Researcher: The binder covers a surface of endoribonuclease YbeY, from a Gammaproteobacteria bacterium, made up of strands, loops and helices. The target is: MKVKVEISDHSTGHWVPNDKLCRNWIEHAMRGANRESPVTVSLCFVDAGESEQLNRRYRDRQYPADVLSFPSAMPAALREQLDSEPLGDIVVCAELAQREALSRDKPVDHHWAHLVIHGCLHLLGYDHAAHKDAADMEKIEIEILRNLGIPDPYLVS

The starting design, a 91-residue minibinder, is: MSDEEALEVLRKEKAKVEKNKDADPGLKHVAIALLDYMMDIVKKGMGMLAYLSLINSKQFRHLVDLAIKVDPDMETVYEIFMQYLKEVEEQ

Predicted structure:
């Protein structure tokens, strides 16, 4: 599997995954989505202020998001000139990820894996806004996480 | 620079590329697709941060280099586009 992950860490004071974890999670997401072609993914870790700024500017929402995805939406004519498809950007709020993991009594790395995989599936065109697509996306997420040894995140404990 | 000024720079370059009868048709297609992609980014109002990984990447630079083979002015157009995105992000 040829997955390039470019990481930018703008966060402070909270746990963030290393490069190896991020690559492994995205590789599993690509396999779970039956996508084998080479890709590049940008992964950015931010604090709540920057997450809220992005969510406000690009989603018209006045609060931070735990994960945001920005697909490159590159047309085929350009993608064909590249040896790796740039999928886009995944932005994770490290502070919110840690708070959510704690409040749900989950290991922080398990919750991070879910957020990164969720973001990756969005870059691949999955959308949980429609009821059918939401069920398909959650099903794929559960299976990807299971292959990583991570429990179903949608079960009430 | 306003969105309209950025779009005009991109449109003028596209028209110039379209009129170039000496350039390789495959490279013209790539250059036109790149200019259209840049115009779509301007029209969406996306800032530099939302496209930071892509437009600063070696992959994007490679696409610009292909377009430069059609018209060297593509370098200047790319620089203007990058400055526009930086200004939008700072707003």
């Amino acid at each position: 599997m040829k997955v390039k992950v470019e990481i930018s860490d703008h966060s402070t004071g909270h746990w963030v995954p290393n490069d190896k974890l991020c690559r492994n999670w995205i590789e599993h997401a690509m396999r779970g989505a039956n996508r084998e072609s080479p890709v590049t993914v940008s992964l950015c870790f931010v604090d709540a202020g920057e997450s809220e700024q992005l969510n406000r500017r690009y989603r018209d929402r006045q609060y931070p998001a735990d994960v945001l995805s920005f697909p490159s939406a590159m047309p085929a004519a350009l993608r064909e000139q590249l040896d790796s498809e740039p999928l886009g950007d995944i932005v994770v709020c490290a502070e919110l990820a840690q708070r959510e993991a704690l409040s749900r009594d989950k290991p922080v790395d398990h919750h991070w894996a879910h957020l990164v995989i969720h973001g990756c599936l969005h870059l691949l065109g999955y959308d949980h806004a429609a009821h059918k697509d939401a069920a398909d996306m959650e099903k794929i997420e559960i299976e990807i996480l299971r292959n990583l040894g991570i429990p179903d995140p949608y079960l009430v404990s | 620079m306003s969105d309209e000024e950025a779009l005009e720079v991109l449109r003028k370059e596209k028209a110039k590329v379209e009129k170039n009868k000496d350039a390789d048709p495959g490279l013209k297609h790539v250059a036109i697709a790149l200019l259209d992609y840049m115009m779509d980014i301007v029209k969406k109002g996306m800032g530099m941060l939302a496209y930071l990984s892509l437009i600063n990447s070696k992959q994007f630079r490679h696409l610009v280099d292909l377009a430069i083979k059609v018209d060297p002015d593509m370098e200047t157009v790319y620089e203007i586009f990058m400055q526009y995105l930086k200004e939008v992000e700072e707003q």

Where does it sit?

Modeller: Its second and fourth helices lie against a largely hydrophobic patch formed by the target's M74, P75, L78 and L82, while its third helix meets the target's L54 and D89. All structures and outcomes here are computed, with each edit judged by how a prediction rates the interface, and nothing is measured. Each step is compared with the best design so far, the template.

Researcher: Take Y37V/Q91E. In the binder's second helix, Y37 hydrogen-bonds to the target's S72 backbone and rests against M74, P75 and L78. The terminal Q91 grazes the target's R57.

Modeller: The pair ranks far worse. V37 keeps P75 and L78 but loses M74 and the hydrogen bond, E91 has no lasting partner, and the binder shifts. Valine is probably too short for this patch, though the edits aren't separated.

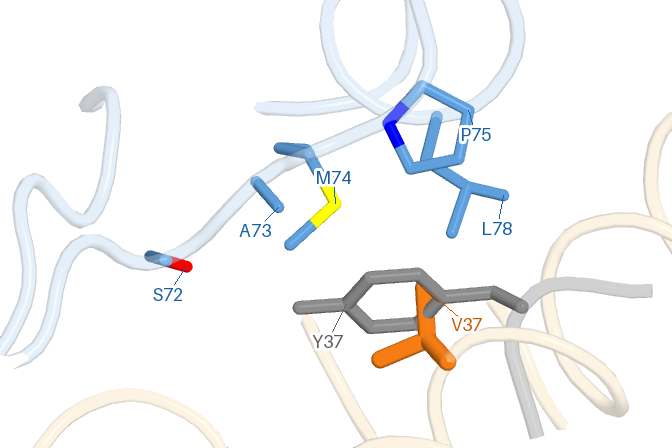
Y37V beside target S72, A73, M74, P75 and L78, with the old side chain gray, the new one orange and target residues blue. Dashes in these pictures mark polar contacts in a single prediction; the discussion ignores those that don't recur across predictions.

Researcher: What about Y37T/G47M? That replaces the same tyrosine, along with a third-helix glycine that brushes the target's Y58.

Modeller: Predicted affinity falls sharply. T37 only skims the target's P75 and L78, M47 finds no regular contact, and the binder's L63 loses the target's M74. Both pairs shorten residue 37, which suggests that the ring's reach matters.

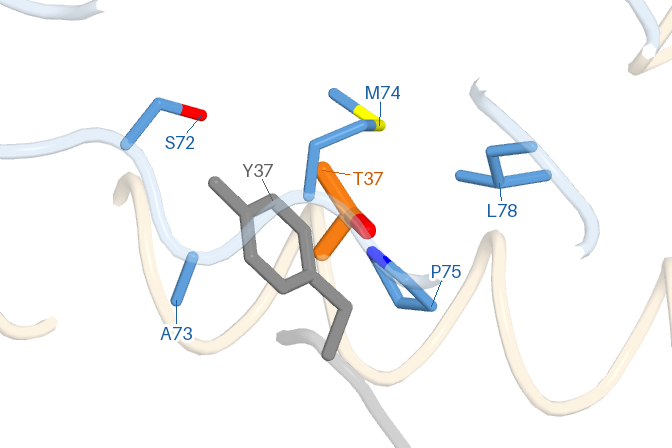
Y37T with target S72, A73, M74, P75 and L78.

Researcher: And H62F? This fourth-helix histidine hydrogen-bonds to the target's Q81 backbone.

Modeller: It ranks better and becomes the template. F62 gives up the bond to lie against the target's Q81 and L82, and the binder's L49 gains contact with the target's Y58. A nonpolar ring seems to suit this spot beside a leucine better than histidine does.

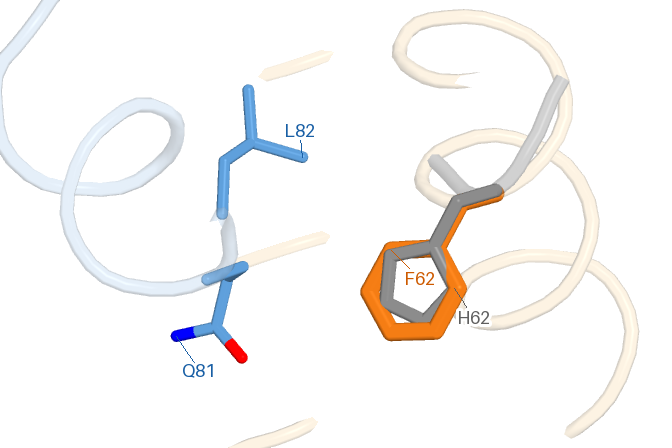
H62F with target Q81 and L82.

Researcher: How does A50D/L63Y fare? A50, in the third helix, lightly touches the target's F70 and D89. L63, in the fourth, nestles among the target's M74, L78, Q81 and L82.

Modeller: It comes out far behind, and the prediction cannot place the binder reliably, so there are no new contacts to read. Aspartate might repel the target's D89, or tyrosine might overfill the leucine's space.

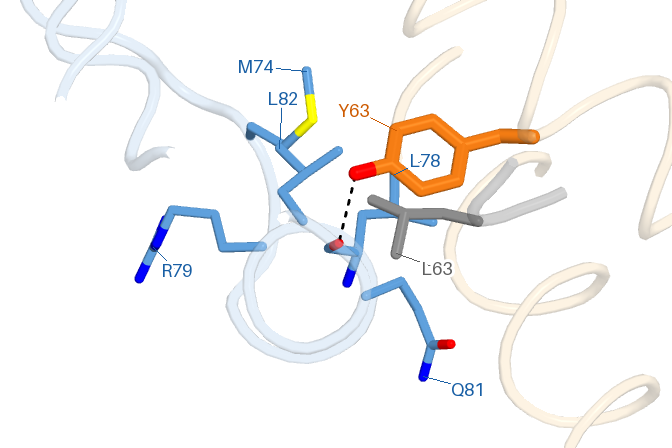
L63Y with target M74, L78, R79, Q81 and L82.

Researcher: Consider L34Y/G47W. The second-helix L34 leans on the target's L78, and G47 has only its faint contact with the target's Y58.

Modeller: Predicted binding is improved, and both edits carry forward. Y34 stays on L78, while W47 lies against the target's R57. The binder's M48 now meets the target's L54 and, through its backbone, bonds to Y58, although F62 loses the target's Q81. An indole against arginine is a plausible gain, but this step can't divide the credit.

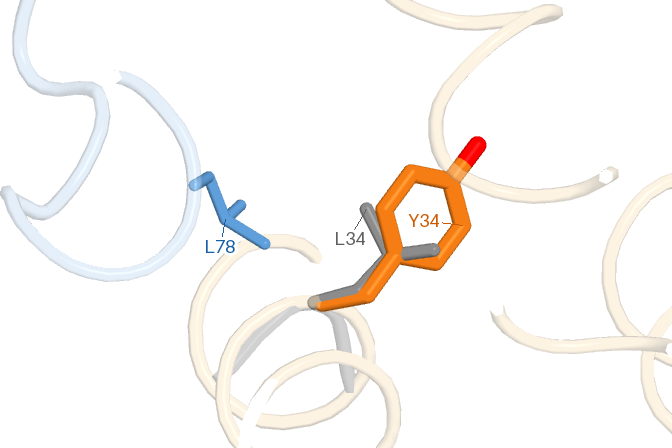
L34Y by target L78, with the old binder laid onto the new pose.

Researcher: What does F62Y do, with F62 now resting on the target's L82?

Modeller: Predicted binding is essentially unchanged, so the template keeps F62. Tyrosine makes the same contact, suggesting that the ring does the work and the hydroxyl adds little.

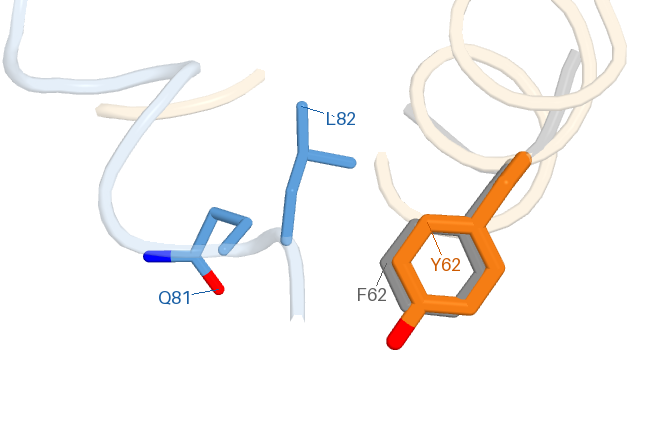
F62Y with target Q81 and L82.

Researcher: And G45Y/F62L? G45, in the loop before the third helix, bonds through its backbone to the target's Y58. F62 is still on the target's L82.

Modeller: That ranks worse. Y45 keeps the bond and adds both a backbone bond and side-chain contact with the target's R57, but L62 hardly reaches Q81 and L82. Losing the ring may outweigh those gains, or the loop may need glycine's flexibility.

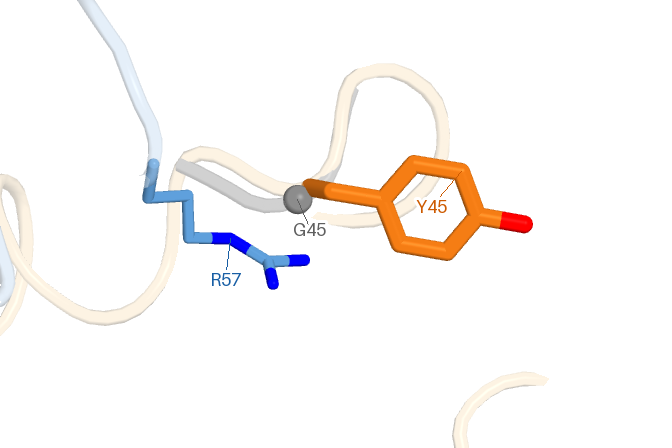
G45Y with target R57.

Researcher: What of L66K? This fourth-helix leucine lies against the target's Q81.

Modeller: It comes out about level and isn't kept. K66 still meets Q81, probably because lysine's hydrocarbon stem can stand in for leucine beside a polar residue.

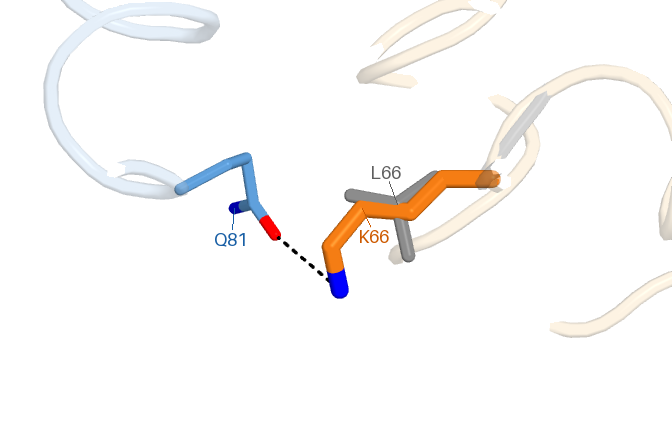
L66K with target Q81.

Researcher: Take Y51N/K58I. Y51, in the third helix, rests on the target's H10, and K58, in the fourth, makes a backbone hydrogen bond to the target's E6.

Modeller: Predicted affinity holds roughly steady, and the template stays. N51 only brushes H10, so that ring contact appears dispensable. I58 preserves the bond to E6, which doesn't need a lysine side chain.

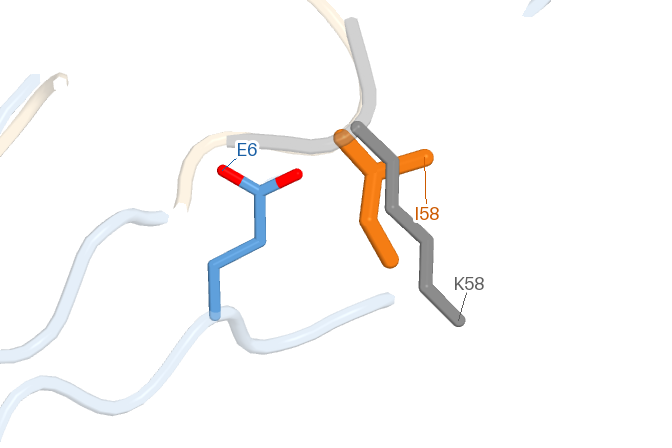
K58I with target E6.

Researcher: How about L52P/Q59M? The third-helix L52 touches the target's H10, V46 and L54, with a backbone bond to S8. The fourth-helix Q59 lies against the target's T40 and L82 and hydrogen-bonds to T40 and the S84 backbone.

Modeller: Predicted binding is greatly reduced. P52 loses those contacts and just grazes the target's D89. M59 touches T40, L82 and P86 but makes neither bond. Proline lacks a backbone NH and can distort a helix, while methionine lacks glutamine's amide, so either could be responsible.

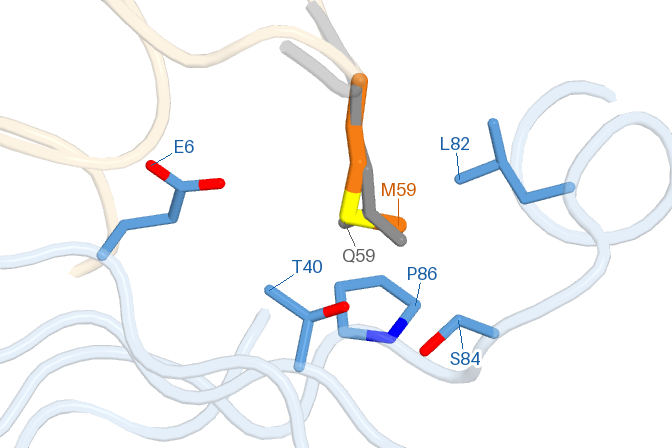
Q59M with target E6, T40, L82, S84 and P86.

Researcher: And L52T/F62Q, replacing that same leucine and the ring on the target's L82?

Modeller: This ranks far worse. Q62 still reaches L82, but T52 has no persistent contact with the target. A short polar side chain probably can't fill the space by the target's V46 and L54, though the lost ring may contribute.

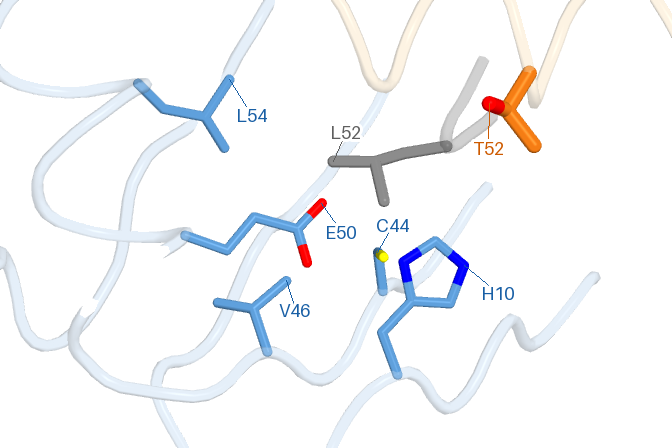
L52T with target H10, C44, V46, E50 and L54.

Researcher: What happens with I55E/E89Y? I55, in the third helix, has no regular partner. E89, in the fifth, sits near the target's E50, a like charge.

Modeller: The pair comes out ahead in the prediction and joins the template. E55 touches and hydrogen-bonds to the target's S8 and H10, and Y89 rests on H10. The binder's S53 bonds to the target's D89, and its N56 to the target's I7 backbone. New polar bonds and relief of repulsion could both help.

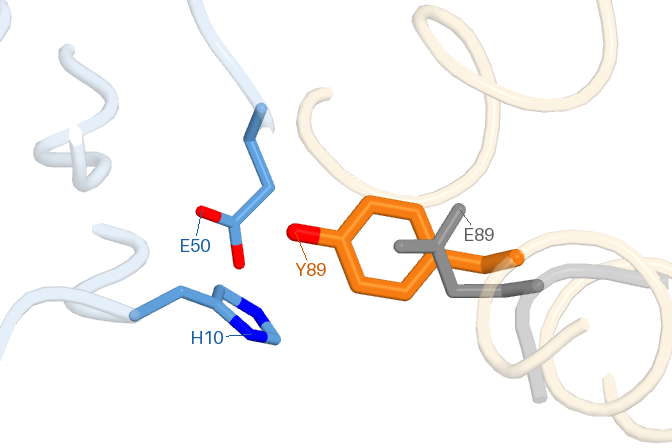
E89Y with target H10 and E50.

Researcher: Consider A33L/K58I. The second-helix A33 touches the target's L78, and K58 has its backbone bond to the target's E6.

Modeller: Predicted affinity falls. I58 keeps the bond, and L33 reaches both A77 and L78 on the target, but the binder's H29 and Y34 lose those same partners. New bonds to the target's E6 and S8 don't compensate. Since K58I was tolerated in an earlier pair, crowding by L33 is the likelier cause.

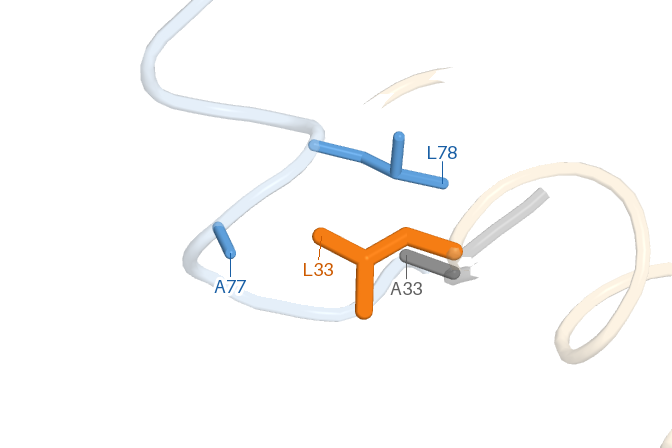
A33L with target A77 and L78.

Researcher: And L52R/Q59F? L52 now sits among the target's H10, C44, V46 and L54, while Q59 keeps its bonds to the target's T40 and S84.

Modeller: It lands far behind the template. R52 only skims H10, C44 and E50, and F59 meets T40, L82 and P86 without hydrogen bonds. A charge probably fits poorly in the leucine's largely nonpolar niche, but the loss of glutamine may matter too.

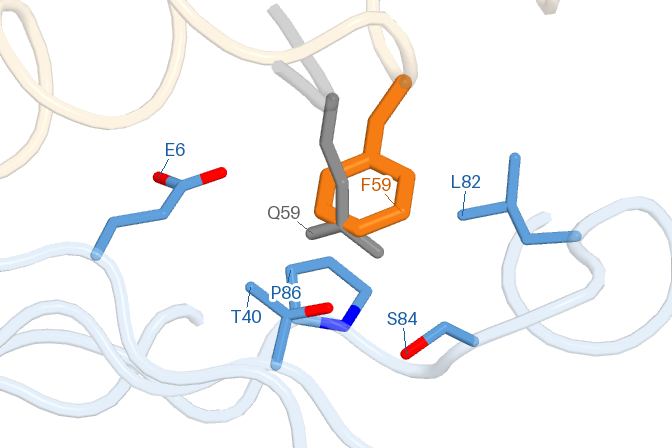
Q59F with target E6, T40, L82, S84 and P86.

Researcher: What about Y37W? In this template, Y37 lies over the target's M74, P75 and L78.

Modeller: It ranks worse. W37 keeps those contacts, touches the target's A73 and bonds to its backbone, so the contacts don't explain the drop. Taken with valine and threonine, it suggests that tyrosine is about the size this patch suits.

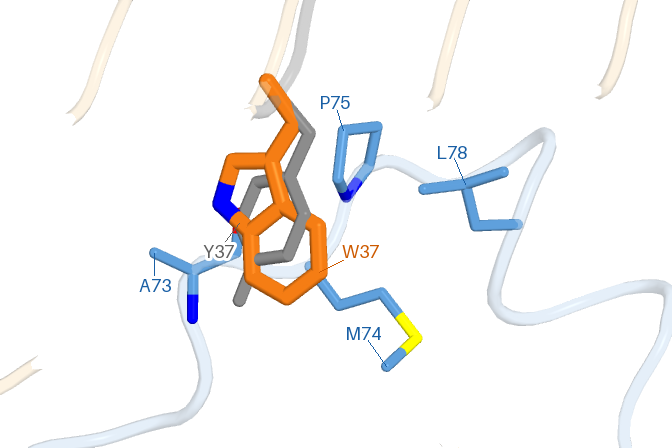
Y37W with target A73, M74, P75 and L78.

Researcher: How does S53L fare? This third-helix serine hydrogen-bonds to the target's D89.

Modeller: Predicted affinity drops steeply. L53 touches D89 but cannot bond to it. The binder's L52 also loses the target's V46, and its E55 loses the bond to the target's S8. Leucine likely covers a carboxylate without satisfying it and nudges the neighbours out of place.

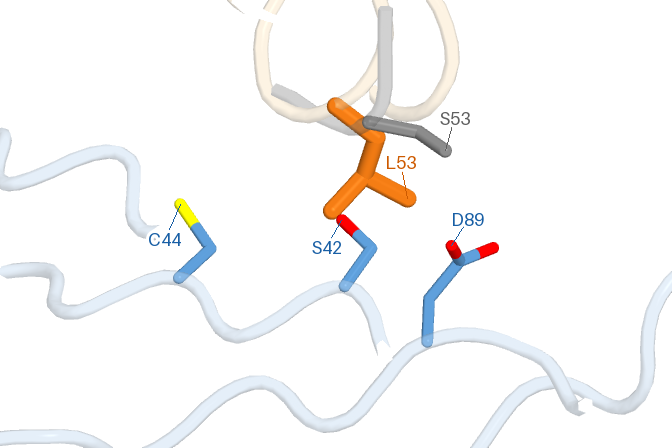
S53L with target S42, C44 and D89.

Researcher: And S2K/H29K? S2, near the binder's N-terminus, has no lasting contact, while the second-helix H29 touches the target's A77.

Modeller: The ranking hardly moves, and neither edit is kept. Neither lysine settles against the target, so the A77 contact seems to count for little.

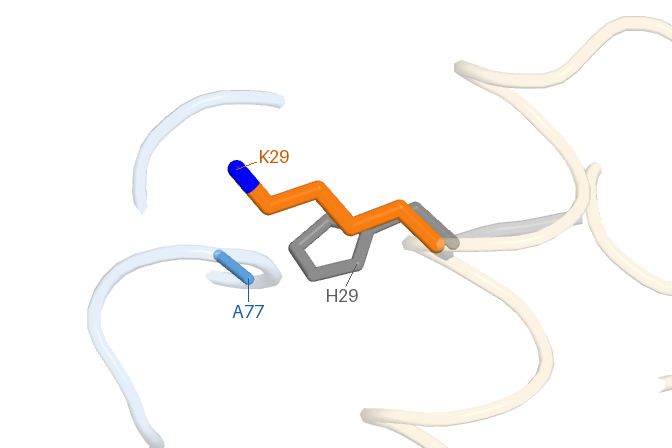
H29K with target A77.

Researcher: What about Y34L/Y89F? Y34 rests on the target's L78, and Y89 on its H10.

Modeller: Predicted binding is about the same, leaving the template in place. L34 keeps L78, and F89 touches both H10 and E50. Neither hydroxyl appears necessary, and the tolerated return to leucine hints that W47 supplied the earlier gain.

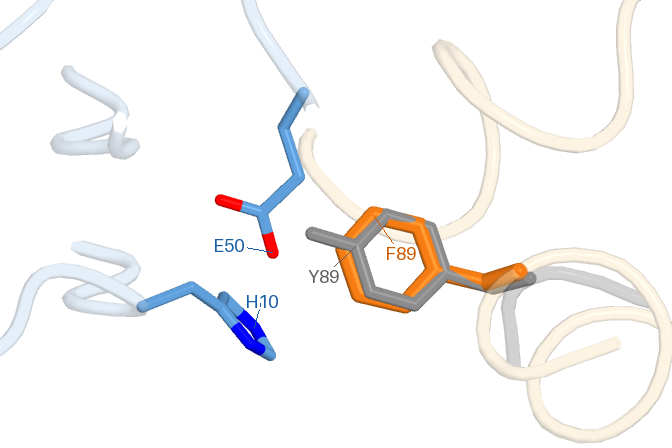
Y89F with target H10 and E50.

Researcher: Which design is best overall?

Modeller: The one carrying L34Y/G47W/I55E/H62F/E89Y. It ranks far better than the start and has a confidently predicted interface, though whether it really binds is unknown. Its sequence is: MSDEEALEVLRKEKAKVEKNKDADPGLKHVAIAYLDYMMDIVKKGMWMLAYLSLENSKQFRFLVDLAIKVDPDMETVYEIFMQYLKEVYEQ

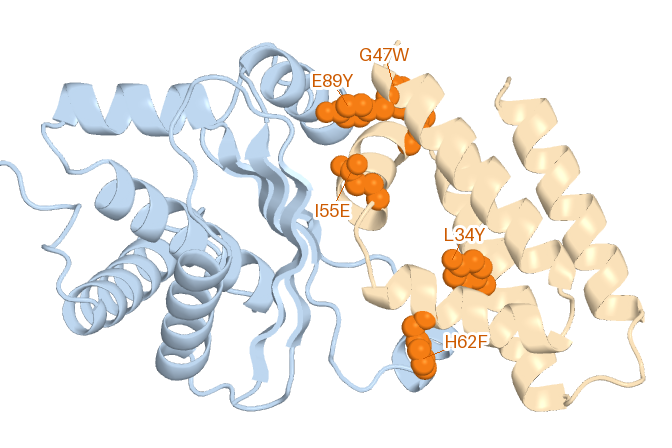
The whole final complex, with the target pale blue, the binder pale orange and side chains that differ from the start as orange spheres.

Researcher: So what does this target want from a binder?

Modeller: The predictions favor covering the target's M74, P75, L78 and L82 with well-fitted side chains: tyrosine at binder position 37, phenylalanine or tyrosine at 62, and probably leucine at 63 and alanine at 33. In the third helix, they favor a small hydrogen-bonding serine at 53, facing the target's D89.

Other preferences rest on paired edits and are less certain. These are the binder's L52 by the target's V46 and L54, W47 against R57, E55 bonding to S8 and H10, Q59 bonding to T40 and S84, and an uncharged ring at 89 beside H10. Binder positions 29, 34, 51 and 66 look tolerant.

The predictions argue against shrinking or enlarging the binder's Y37, putting a bulky nonpolar group at 53, and placing proline, threonine or arginine at 52. Acidic side chains at binder positions 50 and 89, near the target's D89 and E50, are also suspect. Extra contacts alone don't ensure better predicted binding.